Q: An arginine on a loop of the target, a secreted protein, lies against the fourth helix of a 90-residue minibinder.

The target reads: MDRPLLFLDVDGPLNPYAAEHGRRPEGYTSVRIPREDGAAGEPGRPRARVRPERVWLDHRHGRALLALDYELCWATAWMNDANRWIGPVLGLPRLPFVDFGEALLNERPDGVHWKSGPLVAYADGRPFAWVDDEQGDADHAHVAAGHGAPALLHHVNPRIGLRNDDFAALAAFAASLHPPRAGSSP

The starting binder reads: MIKKLTKLLLKAETEKEMIKTWKALKKELKKAPGVMSDAQIKKYDSKVDVLENGKDLSEEERQDVFNDFMNKFELWANRYLEREKKKEEQ

The two are predicted to dock like this:
């Protein structure tokens, strides 16, 4: 029996990169991550430059996410690097991730976010919540037209990140997929 | 022009170089709306605004914003340049 999918972005929901005045929000920890990915490591060529990436993460998010009745899946430009650098800080196990392939950061002229098509395809008819800071009206229309099961496009303010109200909304959506037992014993 | 400015921005080593080159690239990107969305352009602009208007930021905080800009831009730029290269090899 498949739980609904939760497509989880890093930047915005977990890392409130747009926080006011560029300052770390209360309750968050700064984590500096070396950018030593394989894209810069061609054979025989050393990396020209390494710049640490600073992310802000809240340790409480991992436990809160794992308490939700979802199958968690990374839906982020980090792709599997989220498992290397983000999940461990939050206490998450390794998660599946969406491989966006050629869609990654490839802007669509119709205004649909480059993630939307791949997420609908990955879900393959499963109910899902998509937690991100970049969904718009075109994405709601695209998902409604192309996905025959329930979907929640859950926007998170990138100045703030995930809060208790967000977790409550995600829990309510998951609960709505398994309605209360009908009727009474004979 | 977008390709050349993208490559130039990838080589920026200072805030000043980054900001100058980004502003030139943004001008060209606005003429070609299918290359980078307005929402994505706004995200880069917000980082530049923090650097230009954040006089109370420490050098470490400024370096973090510069690094964040450059790391995000490198990801986009590498994908963009890879797509452009495939078009040329066809």

What are the comparisons based on?

A: Every structure and every verdict on binding here comes from computation, not from measurement.

Q: What does L10Y do, in the binder's first helix?

A: By the model, this candidate is about as likely to bind as the start, which remains the working design. Leu10 has no steady contact with the target, and the larger tyrosine only grazes the target's Pro46.

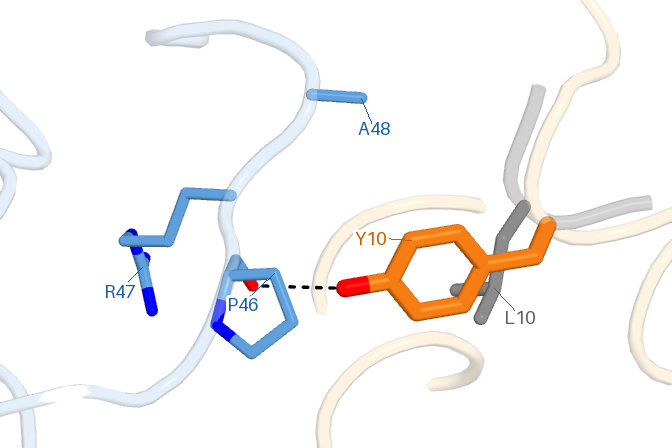
L10Y near target Pro46, Arg47 and Ala48, with the old side chain gray, the new one orange and target residues blue. Only one of the repeated predictions is pictured each time, with dashes for its possible hydrogen bonds; a bond that most other predictions lack is treated as absent in the text.

Q: And D64P, in the fourth helix?

A: Binding becomes far less likely in the prediction, so Asp64 stays. The aspartate forms salt bridges with the target's Arg32 and Arg54. Proline still rests against Arg54 but makes neither bridge, and the binder's Glu60 loses its own bridge to Arg32. The missing charge probably matters, and proline, lacking a backbone amide hydrogen, may also distort the helix.

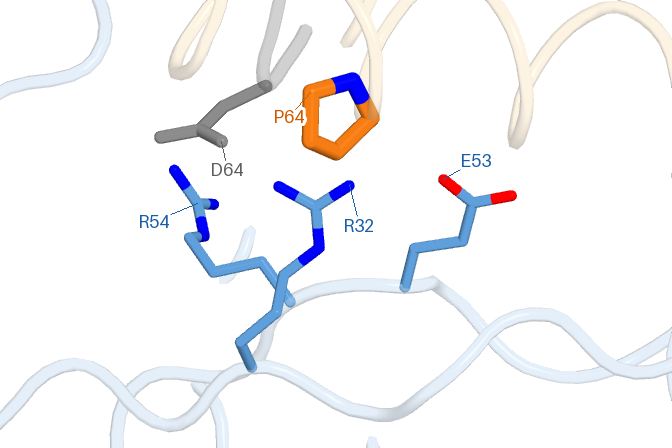
D64P with target Arg32, Glu53 and Arg54.

Q: How about D68L, one turn along?

A: The modelled chance of binding hardly moves, and the mutation is left out. Asp68 sits close to another negative charge, the target's Glu53. Leucine removes that pairing and lies against Glu53 and Arg54. However, the binder's Asp64 loses its bridge to Arg54, and its Ser37 and Trp76 lose packing contacts, so gains and losses may cancel.

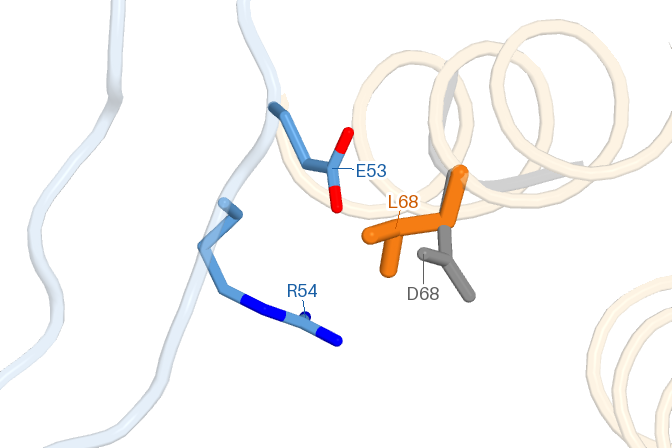
D68L with target Glu53 and Arg54.

Q: What comes of F66Y, in the same helix?

A: The model finds it neither more nor less likely to bind, so Phe66 remains. Either ring only brushes the target's Arg51. Elsewhere, binder Lys43 gains a salt bridge to target Asp133 while binder Ser37 comes away from target Glu107, with no evident net effect.

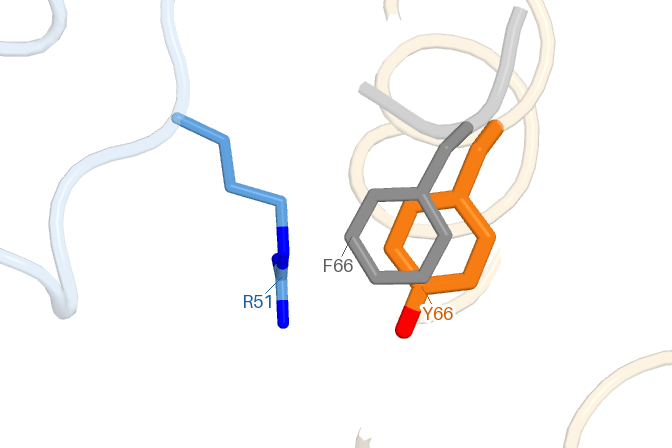
F66Y beside target Arg51.

Q: What about R83M, toward that helix's end?

A: This candidate is far less likely to bind, by the model, and is set aside. Methionine lies against the target's Asn106 just as arginine does. The binder's Trp76 comes off target Leu105, but that also happens with D68L at no overall cost. The contacts therefore explain little of the drop; arginine's charge or its capacity for hydrogen bonding may be what counts.

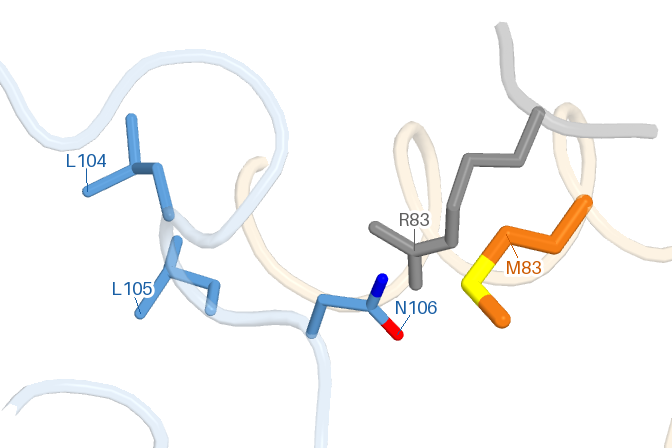
R83M with target Leu104, Leu105 and Asn106.

Q: And R83P at the same position?

A: Predicted binding is again far less likely, and Arg83 is retained. Proline has no steady target contact, so the packing against Asn106 goes. The binder's Ser37 and Trp76 also lose their packing, and its Arg79 loses a hydrogen bond to the backbone of target Gly101. Both replacements suggest a need for something arginine supplies, and proline may disturb the helix besides.

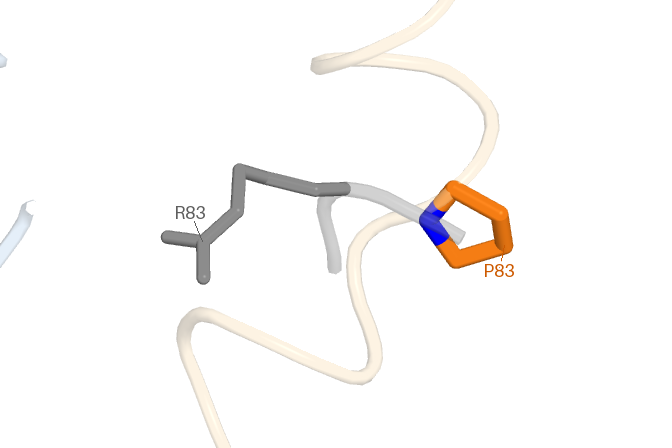
R83P, with the old binder laid onto the new pose and no target residue close enough to draw.

Q: How does F66W fare?

A: It comes out about level with the working design in the model and is not adopted. Tryptophan, though bulkier than phenylalanine, still only skims the target's Arg51. The salt bridge from binder Lys86 to target Glu102 disappears without apparent penalty.

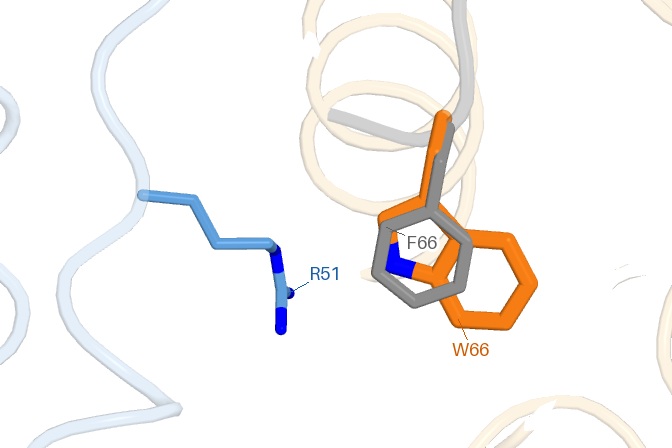
F66W beside target Arg51.

Q: What happens with D68N?

A: The candidate is more likely to bind, by the model, and becomes the working design. Asparagine is close to aspartate in size but neutral, so the like charge beside the target's Glu53 is gone, and it hydrogen-bonds to the backbone of target Arg54. Since leucine also removes the charge without helping, the new bond plausibly contributes.

The wider interface shifts too. The binder's Gln40, Asn71 and Arg79 gain hydrogen bonds to the target's Glu134, Glu53 and Leu104 backbone, respectively. Meanwhile, binder Lys72 loses its bridge to Glu53, and binder Ser37 and Trp76 lose packing.

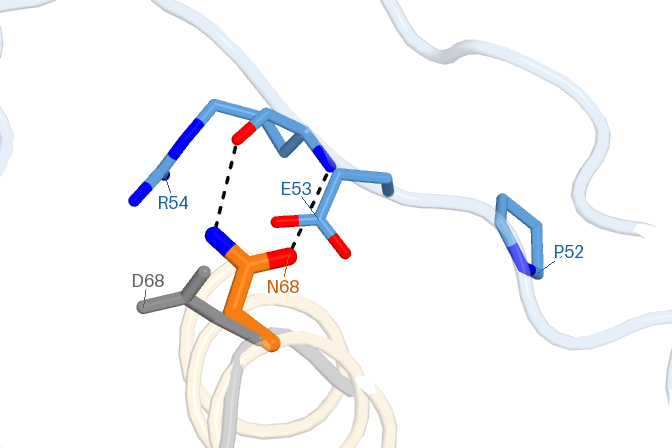
D68N with target Pro52, Glu53 and Arg54.

Q: With Asn68 in place, what does V50A do in the third helix?

A: It leaves the computed likelihood of binding much the same, and Val50 stays. Valine sits against the target's Gly22, which the shorter alanine scarcely reaches. New packing of binder Asn68 on target Glu53, and of binder Trp76 on target Leu105, may offset that loss.

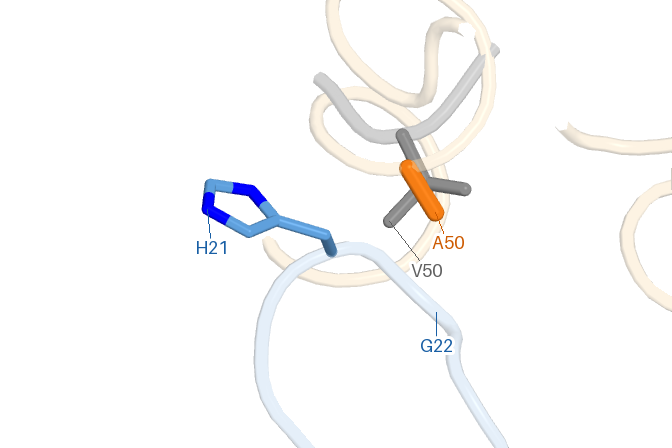
V50A with target His21 and Gly22.

Q: And N68S?

A: The model rates this one less likely to bind, so Asn68 is kept. Serine gives up the hydrogen bond to the target's Arg54 backbone and makes only glancing contact with Glu53, although binder Trp76 returns to target Leu105. Being neutral and polar seems insufficient here; asparagine's amide probably has the reach that serine's hydroxyl lacks.

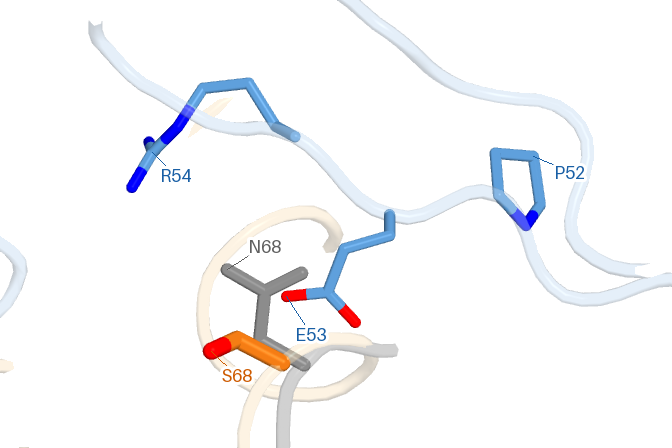
N68S with target Pro52, Glu53 and Arg54.

Q: Where does L75Y, in the fourth helix, leave things?

A: Binding is predicted to be about as likely as before, and Leu75 remains. Leucine nestles against the target's Leu105. Tyrosine keeps that contact, extends to target Ala77 and Leu104, and hydrogen-bonds to the Ala77 backbone, while binder Lys72 regains its bridge to Glu53. The contacts do not explain why these additions bring no benefit.

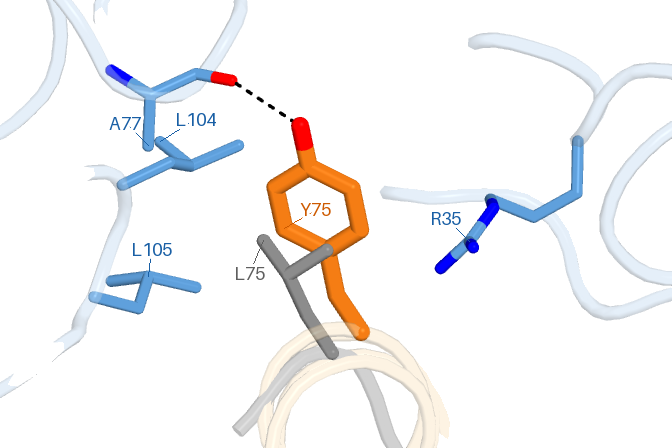
L75Y with target Arg35, Ala77, Leu104 and Leu105.

Q: What about Q40K, in the third helix?

A: The model sees no real difference, so the working design stands. Gln40 hydrogen-bonds to the target's Glu134. Lysine might seem suited to the nearby acids, yet it only grazes target Glu134, Glu107 and Leu105. The bridge from binder Lys72 to Glu53 reappears, perhaps compensating.

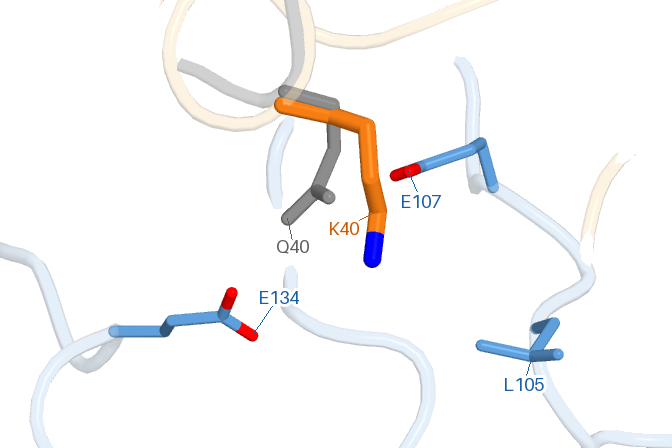
Q40K with target Leu105, Glu107 and Glu134.

Q: How does N78L compare, back in the fourth helix?

A: Its predicted prospects of binding are essentially unchanged, and it is not carried forward. Asn78 has no steady partner on the target, and leucine just brushes the target's Ala40, probably burying little of its nonpolar surface. Binder Asn68 also picks up packing against target Glu53.

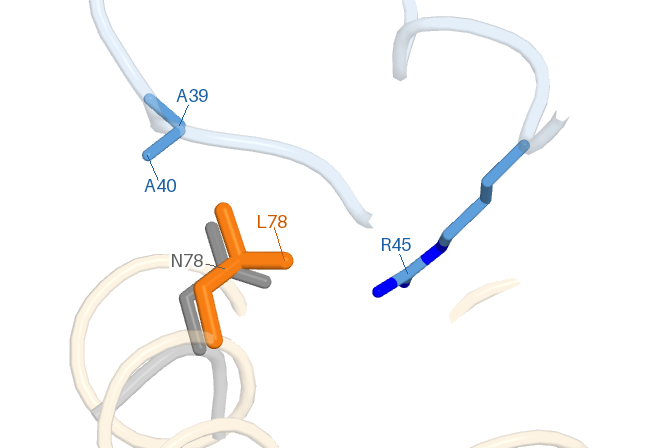
N78L with target Ala39, Ala40 and Arg45.

Q: And Q40H?

A: This candidate is roughly as likely to bind as the working design, by the model, so Gln40 stays. Histidine hydrogen-bonds to the target's Glu107 where glutamine bonds to Glu134. Exchanging one acidic partner for another looks like an even trade.

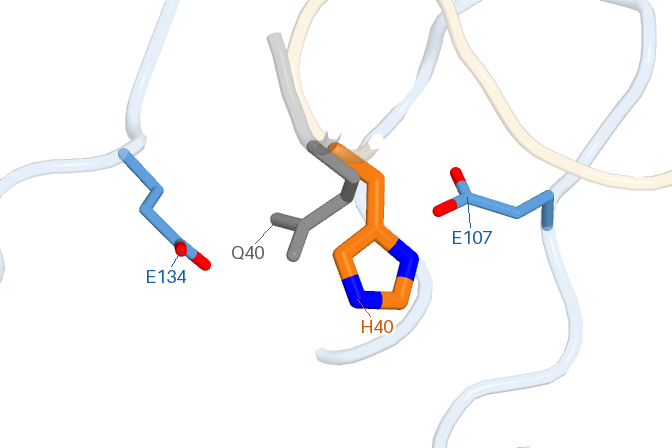
Q40H with target Glu107 and Glu134.

Q: What does K47F do, further along the third helix?

A: It makes binding more likely in the model and joins D68N in the working design. Lys47 hardly reaches the target's Tyr17, whereas phenylalanine packs against it. An aromatic ring offers a broad, rigid, nonpolar surface, which probably suits the tyrosine better than a flexible charged chain does.

Around the target's Glu134, binder Ala39 gains packing as Lys43 loses it, and Gln40 gives up its hydrogen bond. Binder Lys72 also recovers its bridge to target Glu53.

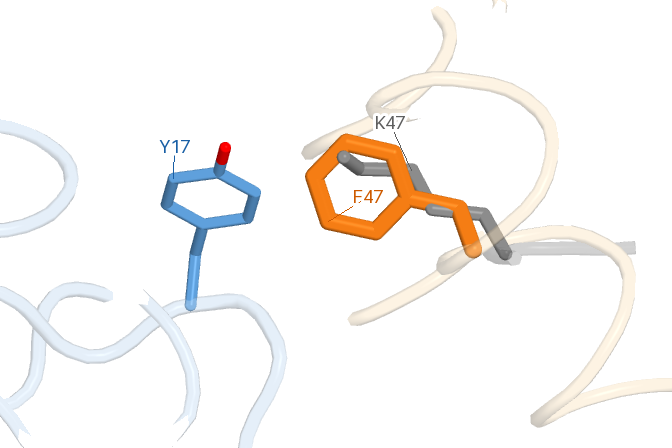
K47F beside target Tyr17.

Q: What about S37N, in the loop before that helix?

A: The prediction is a near tie, and Ser37 remains. In the working design, serine hydrogen-bonds to the target's Glu107 through both backbone and side chain. Asparagine keeps a side-chain bond and packs against Glu107 but lacks the backbone bond. Binder Arg83 gains a hydrogen bond to the backbone of target Leu105, without tipping the balance.

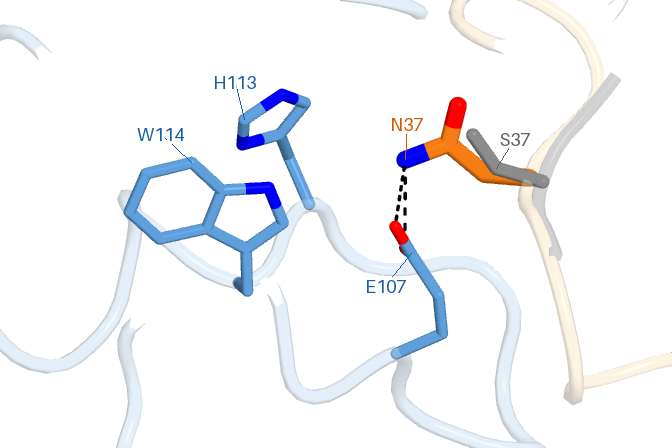
S37N with target Glu107, His113 and Trp114.

Q: How does E13T fare, in the loop after the first helix?

A: By the model, binding is about equally likely, so Glu13 stays. Neither glutamate nor threonine holds a steady contact with the target, which fits that result. The binder's Asn71 gains packing on target Arg35 and a hydrogen bond to target Arg51, to no clear advantage.

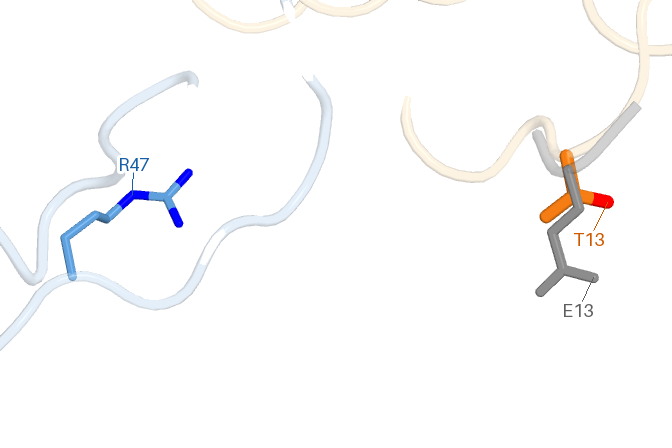
E13T with target Arg47.

Q: And D56N, in the loop before the fourth helix?

A: The computed chance of binding holds steady, and the mutation is not taken up. Asp56 only skims the target's Arg23, and asparagine has no lasting contact, so this charge appears to contribute little. Here too, binder Arg83 gains a hydrogen bond to the target's Leu105 backbone.

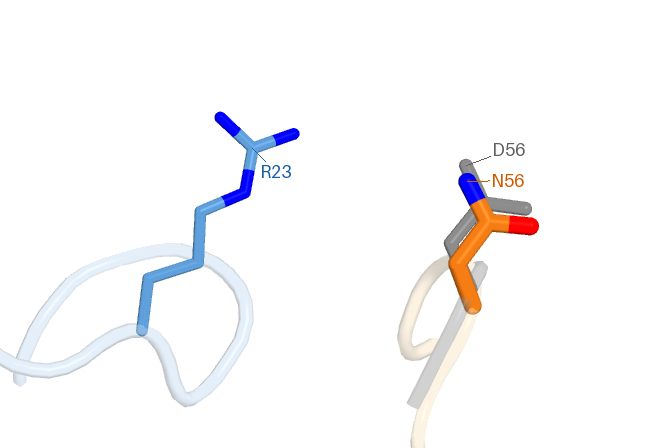
D56N with target Arg23.

Q: Which design comes out best overall?

A: The one carrying D68N+K47F, which the model finds far more likely to bind than the start, with a confidently predicted interface.

Its sequence is: MIKKLTKLLLKAETEKEMIKTWKALKKELKKAPGVMSDAQIKKYDSFVDVLENGKDLSEEERQDVFNNFMNKFELWANRYLEREKKKEEQ

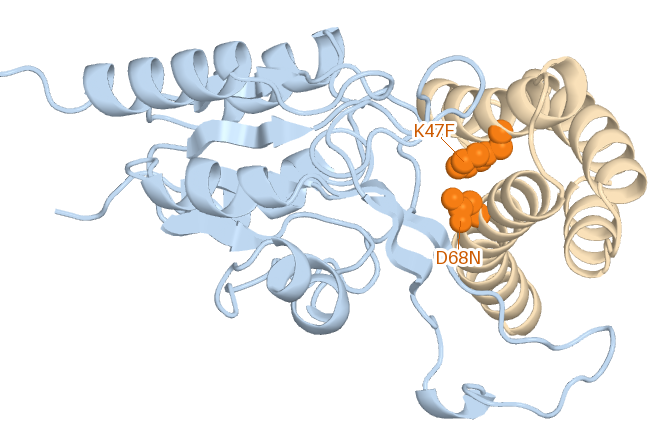
The whole final complex, with the target pale blue, the binder pale orange and the side chains of D68N+K47F as orange spheres.

Q: What does this target want from a binder?

A: The predictions favor a long helix that matches the target's charges and bonds to its exposed backbone. Acidic binder residues at 60 and 64 meet target Arg32, with Asp64 also bridging Arg54. At binder position 68, beside target Glu53, they favor asparagine, a neutral amide that reaches the Arg54 backbone. At 83 they favor arginine, which in the best design packs against and hydrogen-bonds to target Asn106. On the neighboring helix, an aromatic ring at 47 suits target Tyr17.

Other modelled contacts fill out the interface, though their individual worth is mostly untested. The binder's Asn67, Met70, Asn71 and Glu74 surround the target's loop arginine, Arg51. Binder Leu75 and Trp76 give target Leu105 nonpolar cover, and binder Lys43, Lys72 and Lys86 pair with target acids.

The predictions argue against proline at binder positions 64 and 83, methionine at 83, and aspartate, leucine or serine in place of Asn68. They give no reason to enlarge side chains that scarcely reach the target, as at 10 and 66, or to assume that extra contacts, as with Tyr75, make binding more likely.